# Shaping a nanobody interface with ribosomal protein uL13

The site considered here on uL13, a large ribosomal subunit protein from Pseudomonadota, mixes charged and hydrophobic side chains with exposed loop backbone. A binder must cover nonpolar surface while replacing the hydrogen bonds that polar groups otherwise make with water. All structures and binding effects described below are computed rather than measured.

Target sequence: MQQQTTKSYYESPKKWYAVDAKGKTLGRIATQIAILLQGKHKPQYTPHTDLGDFVIVYNCSDVACNSTDKLYYRHSGRIGSLKQRTFAEQMAVSPEKVVTLAVRRMLKRGPLGNKMITKLKCYRGAHPHEAQMPIEIDLEKGKQLAEIINDSTNR

Starting nanobody: QVQLQESGGGLVQPGGSLRLSCAASGSISSRNPMGWYRQTPGNQRELVATIYGSGYDGYADSLKGRFTISRENAENTVYLQMNSLKPEDTAIYYCKYRKPGLTEEDYDYWGQGTQVTVSS

In silico complex, binder last:
């Protein structure tokens, strides 16, 4: 009799996904990226384990946002000095961080969430992960993420 | 199943050009990447270039500017234009198509390869 353990599910290979951020609404894609990082798209999902995949987000400089009144904070070189930026200012400095922070707020704080966010790789323009041959997905309005992934992996 | 057939290899003098073709047949998705790799005897296959049906491409750093990859989705064919060829480019060139799995291992399909020889 073959013994079934949860270890066999946790050892499934991690995938690399690539998302073109150009023209995509920030909040919408951030929700779906968070699902990928958490592994909620997998049938073996459990909330206490890191089953998530790697996600590359490229062309972050071209991401769209419905709300531009967000404030972004940065530390100055002095302890206790906090500065803020508008969305437009943060996009000019680091669109990668705009995307990363949007995704970060959708992950739980703590060691597991901190590990999940490390699998997110954001780039202003092109990404350098050619050798990974990531699964290209188009995060479209109105489609469930499972349907999008199935179209990309079973077609 | 997916089958890949490379063509266009041959003997060329330094500084010359060749255009490789890779025709794919079977269950092909334009969303899945295709690419070119090359291998010299005694060495591992190394990446040359990749391309998606969207036109998004990438190249090994040492080959930028000399090689151009392109993809014709209607014919499931990928091309590699190789210019300014050097003796170091002598290798067997392989076409690759990757079919990703959701929770399974990705499945890589390879062609049989086409020889490129750059010598006077």
């Amino acid at each position: 009799m073959q013994q079934q353990t949860t270890k066999s599910y946790y050892e499934s290979p991690k995938k690399w996904y690539a998302v073109d951020a150009k023209g995509k609404t920030l909040g919408r894609i951030a929700t779906q990226i968070a699902i990928l990082l958490q592994g909620k798209h997998k049938p073996q999902y459990t909330p206490h384990t890191d089953l998530g995949d790697f996600v590359i987000v490229y062309n972050c400089s071209d991401v769209a946002c419905n709300s531009t009144d967000k404030l972004y904070y940065r530390h100055s070189g002095r302890i206790g000095s906090l500065k803020q930026r508008t969305f437009a200012e943060q996009m000019a400095v680091s669109p990668e961080k705009v995307v990363t922070l949007a995704v970060r707020r959708m992950l739980k704080r703590g060691p597991l969430g901190n590990k999940m966010i490390t699998k997110l790789k954001c780039y202003r323009g092109a990404h350098p992960h050619e050798a990974q041959m990531p699964i290209e997905i188009d995060l479209e309005k109105g489609k469930q993420l499972a349907e999008i992934i199935n179209d990309s992996t079973n077609r | 199943q997916v089958q890949l057939q490379e063509s266009g290899g041959g003997l060329v003098q330094p500084g010359g050009s060749l255009r490789l073709s890779c025709a794919a047949s079977g269950s092909i998705s334009s969303r899945n990447p295709m690419g070119w790799y090359r291998q010299t005897p005694g060495n591992q296959r190394e990446l040359v270039a990749t391309i998606y049906g969207s036109g998004y491409d990438g190249y090994a750093d040492s080959l930028k500017g000399r090689f151009t990859i392109s993809r014709e989705n209607a014919e499931n064919t990928v091309y590699l234009q190789m210019n300014s060829l050097k003796p170091e480019d002598t290798a067997i060139y392989y076409c690759k198509y990757r079919k990703p799995g959701l929770t399974e291992e990705d499945y890589d399909y390879w062609g049989q390869g086409t020889q490129v020889t750059v010598s006077s």

Numbering is sequential along each chain and follows no antibody scheme. Every substitution is made in the binder, and each mutant is compared with the parent sequence, the best design at that point.

## 1. Gly35→Ala, Tyr52→Asp and Asp106→Trp

Gly35 in CDR1 grazes target Met133, while Tyr52 in CDR2 lies against target Pro134 and Glu136 and hydrogen-bonds to the proline's backbone. Asp106 in CDR3 forms a salt bridge with target Lys15. The mutant is predicted to diminish binding sharply, and no reliable complex emerges. Losing the salt bridge or bringing an acid near target Glu136 could each be responsible.

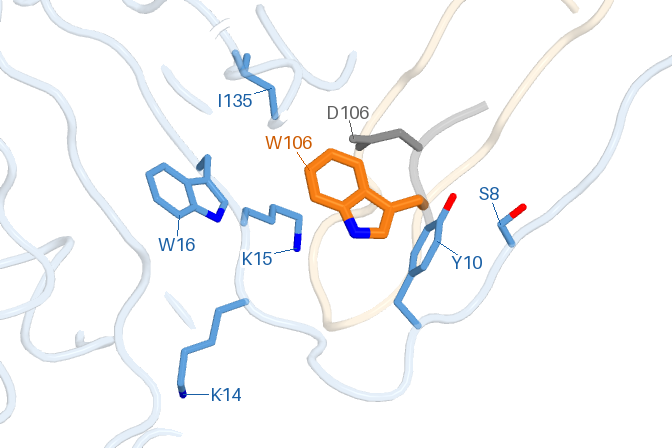
Asp106→Trp near target Lys15 and Trp16, with the old side chain gray, the new one orange and target residues blue. Here and below, any dashes link polar atoms that lie close in one sampled model; the description keeps to bonds found in a majority of the models.

## 2. Ser29→Arg and Asp106→His

Ser29 in CDR1 rests against target Arg155, and Asp106 pairs with target Lys15. Predicted binding falls steeply. The nanobody cannot be placed with confidence, perhaps because the substitutions remove an attraction while bringing positive charges together.

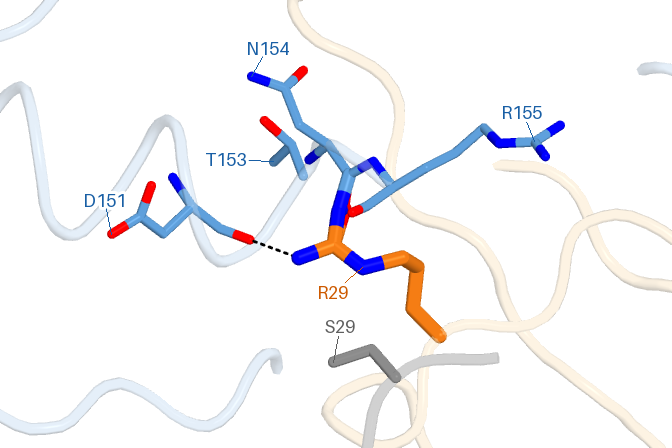
Ser29→Arg beside target Asp151 and Arg155.

## 3. Asp57→Glu and Gly101→Tyr

Asp57 in CDR2 has no persistent partner, whereas the backbone of Gly101 in CDR3 hydrogen-bonds to target Lys15. Together the substitutions are predicted to diminish binding. Tyr101 keeps that bond, Glu57 stays unengaged and binder Thr103 reaches target Gln44. However, binder Tyr52 and Tyr56 lose their hydrogen bonds to the target backbone, and framework Leu47 leaves target Ala131, suggesting an unfavorable shift across the interface.

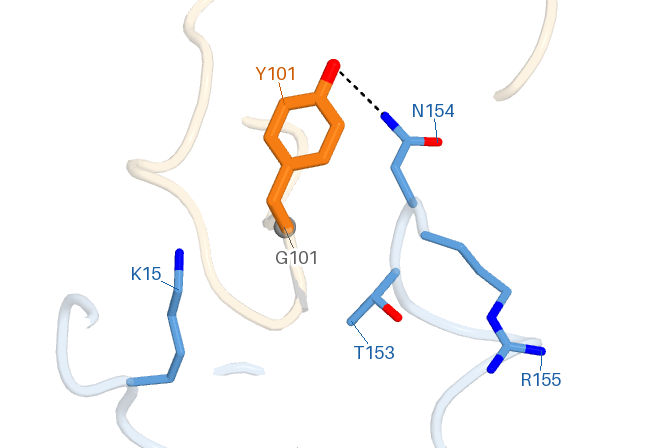
Gly101→Tyr with target Lys15, Asn154 and Arg155.

## 4. Thr50→Trp, Thr103→Met and Asp106→Glu

Thr50 in CDR2 touches target Met133, Thr103 in CDR3 meets target Lys42, and Asp106 bridges to target Lys15. A large loss of binding is predicted, with no dependable bound arrangement. Tryptophan may crowd target Met133, or the longer acid may fit the salt bridge poorly.

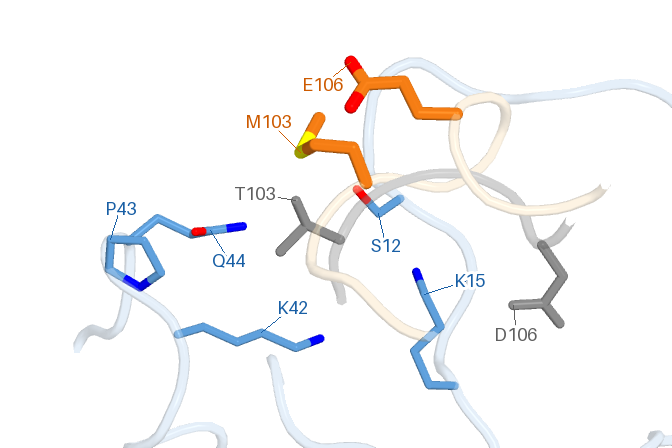
Thr103→Met and Asp106→Glu near target Lys42 and Lys15.

## 5. Arg31→His and Gly58→Asp

Arg31 in CDR1 sits near the like charge of target Lys143, and Gly58 in CDR2 brushes target Glu130. This pair is predicted to diminish binding greatly. No clear pose results; plausibly, an acid beside target Glu130 costs more than removing the arginine saves.

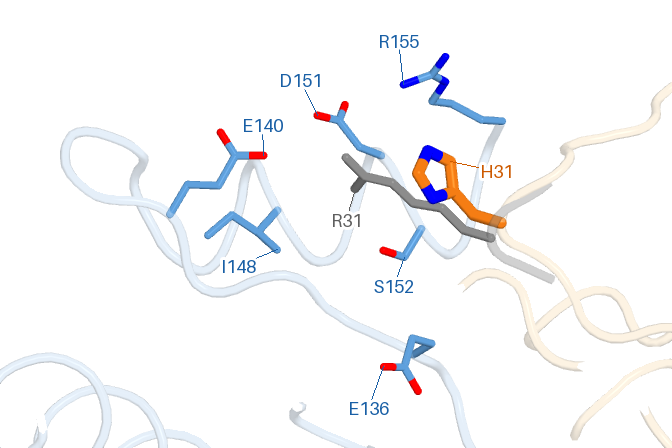
Arg31→His, overlaid on the parent pose, near target Glu136 and Ser152.

## 6. Tyr56→Ser and Arg98→Lys

Tyr56 in CDR2 lies against target Tyr58 and His127, hydrogen-bonding to the histidine's backbone. Arg98 in CDR3 bonds to the backbone of target Gln132 and contacts target Met133. Modelled binding is much weaker, and the binder's placement becomes uncertain. Serine lacks the ring and lysine the branched guanidinium group, so either loss could matter.

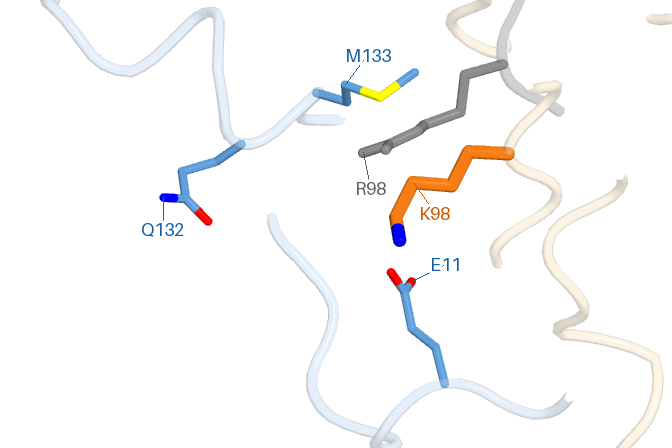
Arg98→Lys beside target Gln132 and Met133.

## 7. Tyr59→Ala and Asp106→Glu

Tyr59 in CDR2 only skims target Glu130, while Asp106 pairs with target Lys15. The substitutions are predicted to diminish binding severely, leaving no trustworthy pose. As in mutant 4, negative charge alone may not suffice at binder position 106, although removing the tyrosine could also contribute.

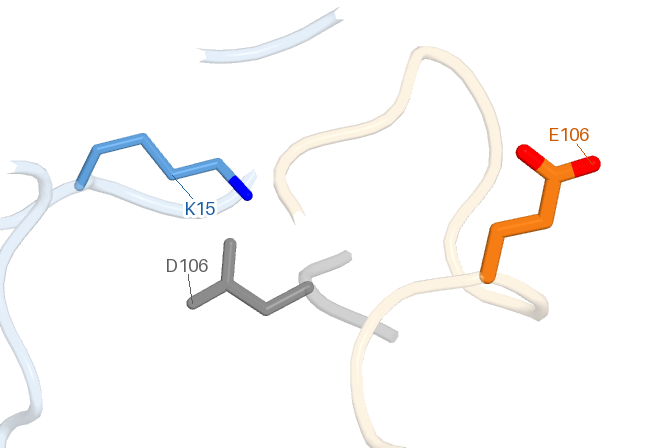
Asp106→Glu, overlaid on the parent pose, with target Lys15.

## 8. Thr50→Asn, Tyr56→Asp and Arg98→Ser

Thr50 and Arg98 both contact target Met133, and Tyr56 covers target Tyr58 and His127. Binding is expected to drop substantially. No convincing complex forms in the prediction, probably because small polar side chains cannot reproduce this packing.

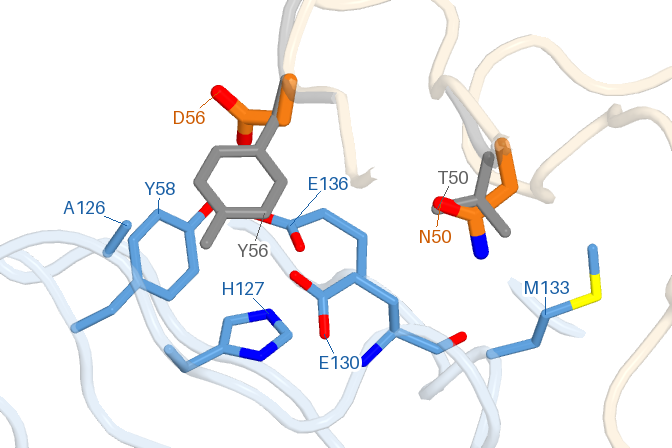
Tyr56→Asp and Thr50→Asn, overlaid on the parent pose, near target Tyr58, His127 and Met133.

## 9. Gly101→Asp and Asp106→Phe

Both original residues engage target Lys15, Gly101 through its backbone and Asp106 through its charge. Replacing them is predicted to diminish binding strongly. The bound geometry is unresolved, but an acid at binder position 101 apparently cannot stand in for the one removed.

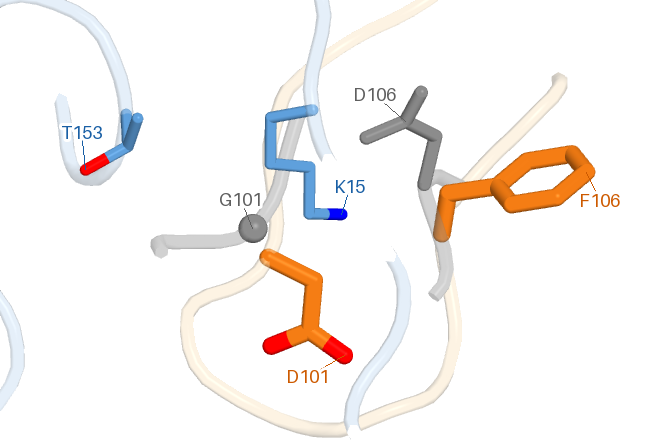
Asp106→Phe and Gly101→Asp, overlaid on the parent pose, with target Lys15 and Thr153.

## 10. Arg31→Asn, Gly101→Ile and Glu104→Gly

Arg31 lies near target Lys143, while Gly101 and Glu104 in CDR3 make backbone hydrogen bonds to target Lys15. Predicted binding declines. Yet these bonds survive, Asn31 gains hydrogen bonds to target Glu136 and Ser152, and binder Asn32 also bonds to that serine. The contacts do not explain the decline.

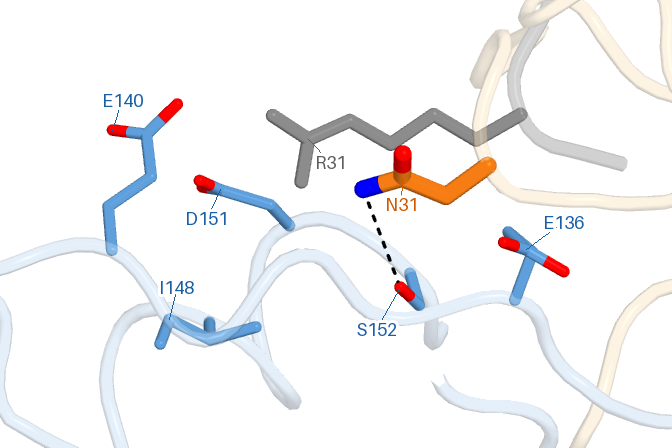
Arg31→Asn near target Glu136 and Ser152.

## 11. Gly101→Trp, Leu102→Phe and Thr103→Tyr

Within CDR3, Gly101 bonds to target Lys15, Leu102 only grazes target residues including His41 and Ile149, and Thr103 touches target Lys42. This combination is predicted to boost binding and becomes the parent sequence.

Trp101 retains the backbone bond and adds packing against target Asn154 and Arg155. Phe102 contacts target His41, Lys42, Pro43, Ile149 and Arg155, and its backbone hydrogen-bonds to that of target Asn154. Tyr103 rests on target Tyr9 and Pro43. The larger rings probably cover surface that was loosely engaged, although none can be credited individually.

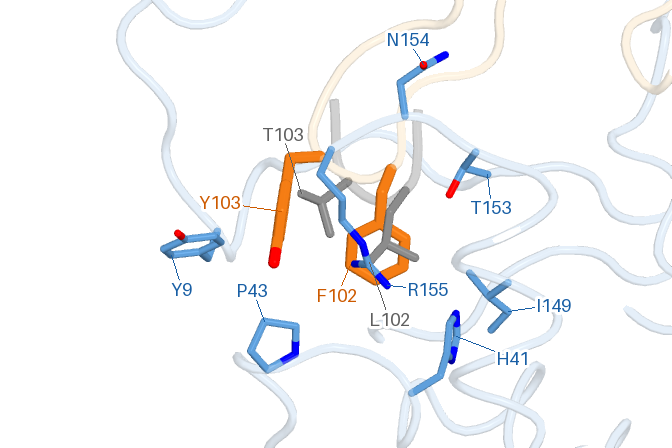
Leu102→Phe and Thr103→Tyr among target Tyr9, His41, Pro43 and Ile149.

## 12. Lys99→Thr and Phe102→Tyr

Lys99 in CDR3 touches target Asn154, and Phe102 reaches from target Pro43 to Ile149. The mutant is predicted to diminish binding markedly. Thr99 keeps its contact, and binder Tyr56 gains a hydrogen bond to target His127. Tyr102 bonds to the backbone of target His41 but loses packing on target His41, Lys42 and Pro43, along with the backbone bond to target Asn154. Accommodating the hydroxyl may displace the ring.

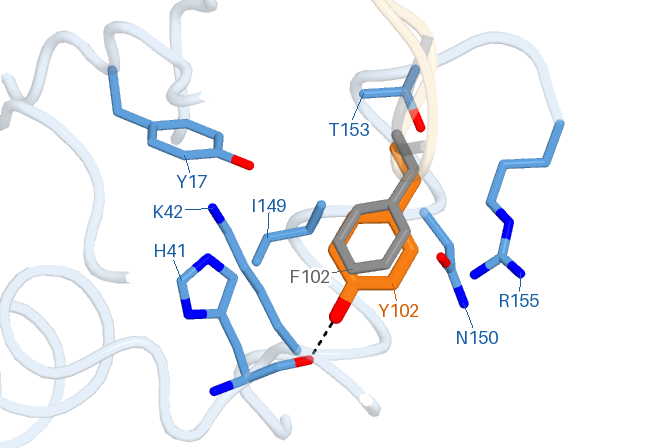
Phe102→Tyr with target His41, Lys42 and Ile149.

## 13. Pro100→Phe and Phe102→Arg

Pro100 in CDR3 lies against target Ile135 and Thr153 and hydrogen-bonds through its backbone to target Asn154. Phe102 covers target His41 to Pro43, Ile149 and Arg155. The pair is predicted to boost binding, and both substitutions join Trp101 and Tyr103 in the parent sequence.

Phe100 preserves the proline's contacts and extends to target Pro134. Arg102 leaves the target's His41 segment but holds target Ile149, Asn154 and Arg155, adding packing and hydrogen bonds with target Asn150 and Thr153. The gain may reflect broader hydrophobic cover, arginine's ability to pack while donating hydrogen bonds, or both.

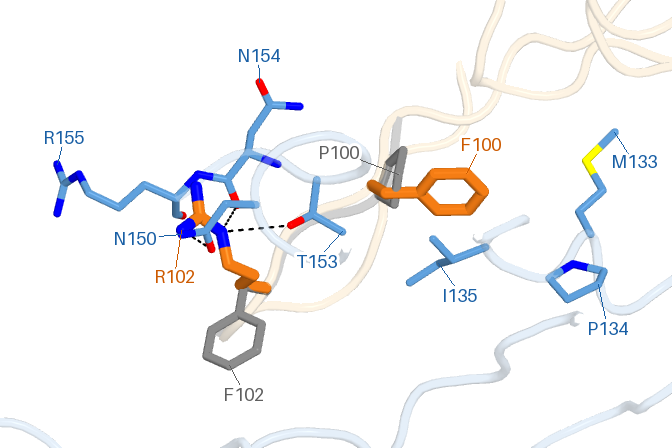
Phe102→Arg and Pro100→Phe near target Pro134, Ile135, Asn150 and Thr153.

## 14. Trp101→Ile, Arg102→Tyr and Glu104→Met

Trp101 rests on target Asn154 and Arg155, Arg102 bonds to target Asn150 and Thr153, and Glu104 offers its backbone to target Lys15. Computed binding falls far below that of the parent sequence. The backbone bonds persist, but Ile101 loses the tryptophan's packing, and Tyr102 trades the arginine's side-chain hydrogen bonds for one to the backbone of target His41. These side-chain losses are a likely cause.

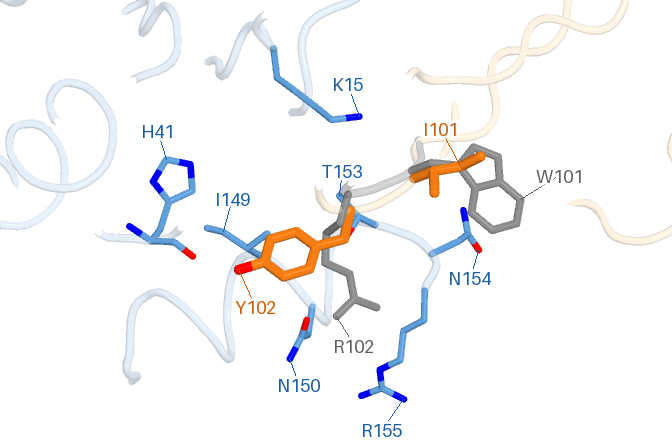
Arg102→Tyr and Trp101→Ile with target His41, Asn150 and Arg155.

## 15. Thr50→Tyr, Tyr56→Asp and Arg98→Lys

Thr50 now touches target Glu130 and Met133, Tyr56 engages target Tyr58 and His127, and Arg98 bonds to target Gln132. These substitutions are predicted to diminish binding heavily. Tyr50 loses target Met133, Lys98 loses the hydrogen bond, and Asp56 gives up the tyrosine's contacts while approaching target Glu136. The losses and charge repulsion presumably outweigh new contacts of binder Tyr37 with target Met133 and binder Arg102 with target Asn154.

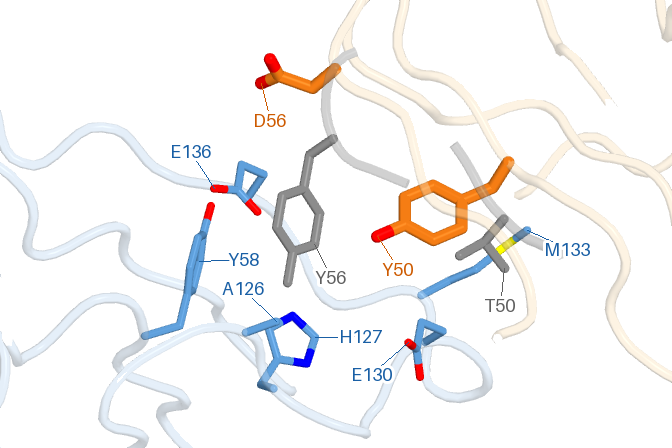
Tyr56→Asp and Thr50→Tyr near target His127, Glu130 and Glu136.

## 16. Pro33→Leu, Phe100→Glu and Arg102→Tyr

Pro33 in CDR1 contacts target Met133, Phe100 covers target Pro134 and Ile135, and Arg102 bonds to target Asn150 and Thr153. Much weaker binding is predicted, without a reliable pose. A carboxylate on hydrophobic surface is a plausible penalty, as is tyrosine's return at binder position 102.

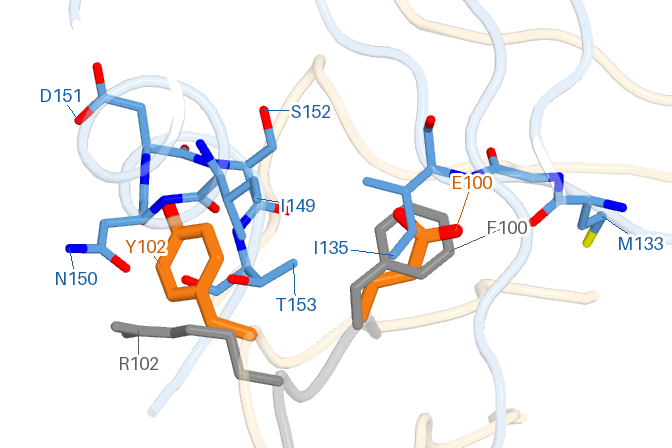
Arg102→Tyr and Phe100→Glu, overlaid on the parent pose, near target Pro134, Ile135 and Asn150.

## The resulting design and what the site favors

Mutant 13 is the best design overall, with a confidently modelled interface and far better predicted binding than the starting nanobody. It carries Pro100→Phe, Gly101→Trp, Leu102→Arg and Thr103→Tyr.

Final sequence: QVQLQESGGGLVQPGGSLRLSCAASGSISSRNPMGWYRQTPGNQRELVATIYGSGYDGYADSLKGRFTISRENAENTVYLQMNSLKPEDTAIYYCKYRKFWRYEEDYDYWGQGTQVTVSS

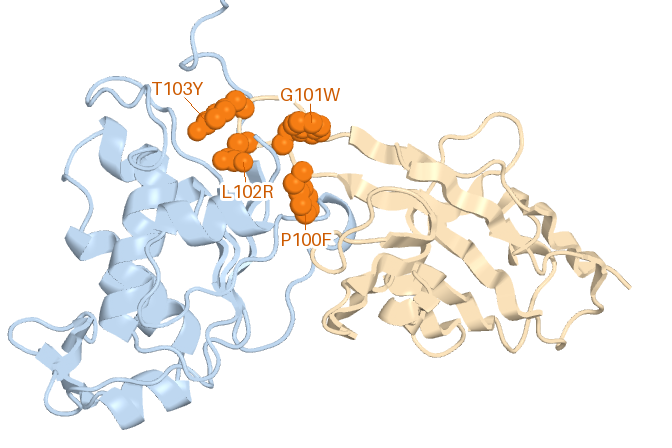
The final complex, with the target pale blue, the binder pale orange and side chains that differ from the start as orange spheres.

The predictions favor large CDR3 side chains along the target's C-terminal region and neighboring loops: aromatics at binder positions 100, 101 and 103, and at 102 an arginine that both packs and hydrogen-bonds. They also favor keeping binder Asp106 opposite target Lys15, and binder Thr50, Tyr52, Tyr56 and Arg98 along the target stretch from His127 to Glu136, where packing combines with hydrogen bonds to exposed backbone.

They disfavor replacing binder Asp106, even with glutamate, shortening binder Arg98, placing tyrosine at position 102, or exchanging the rings at 52, 56 and 100 for acids. Because every mutant combines substitutions, these preferences remain inferences about individual positions.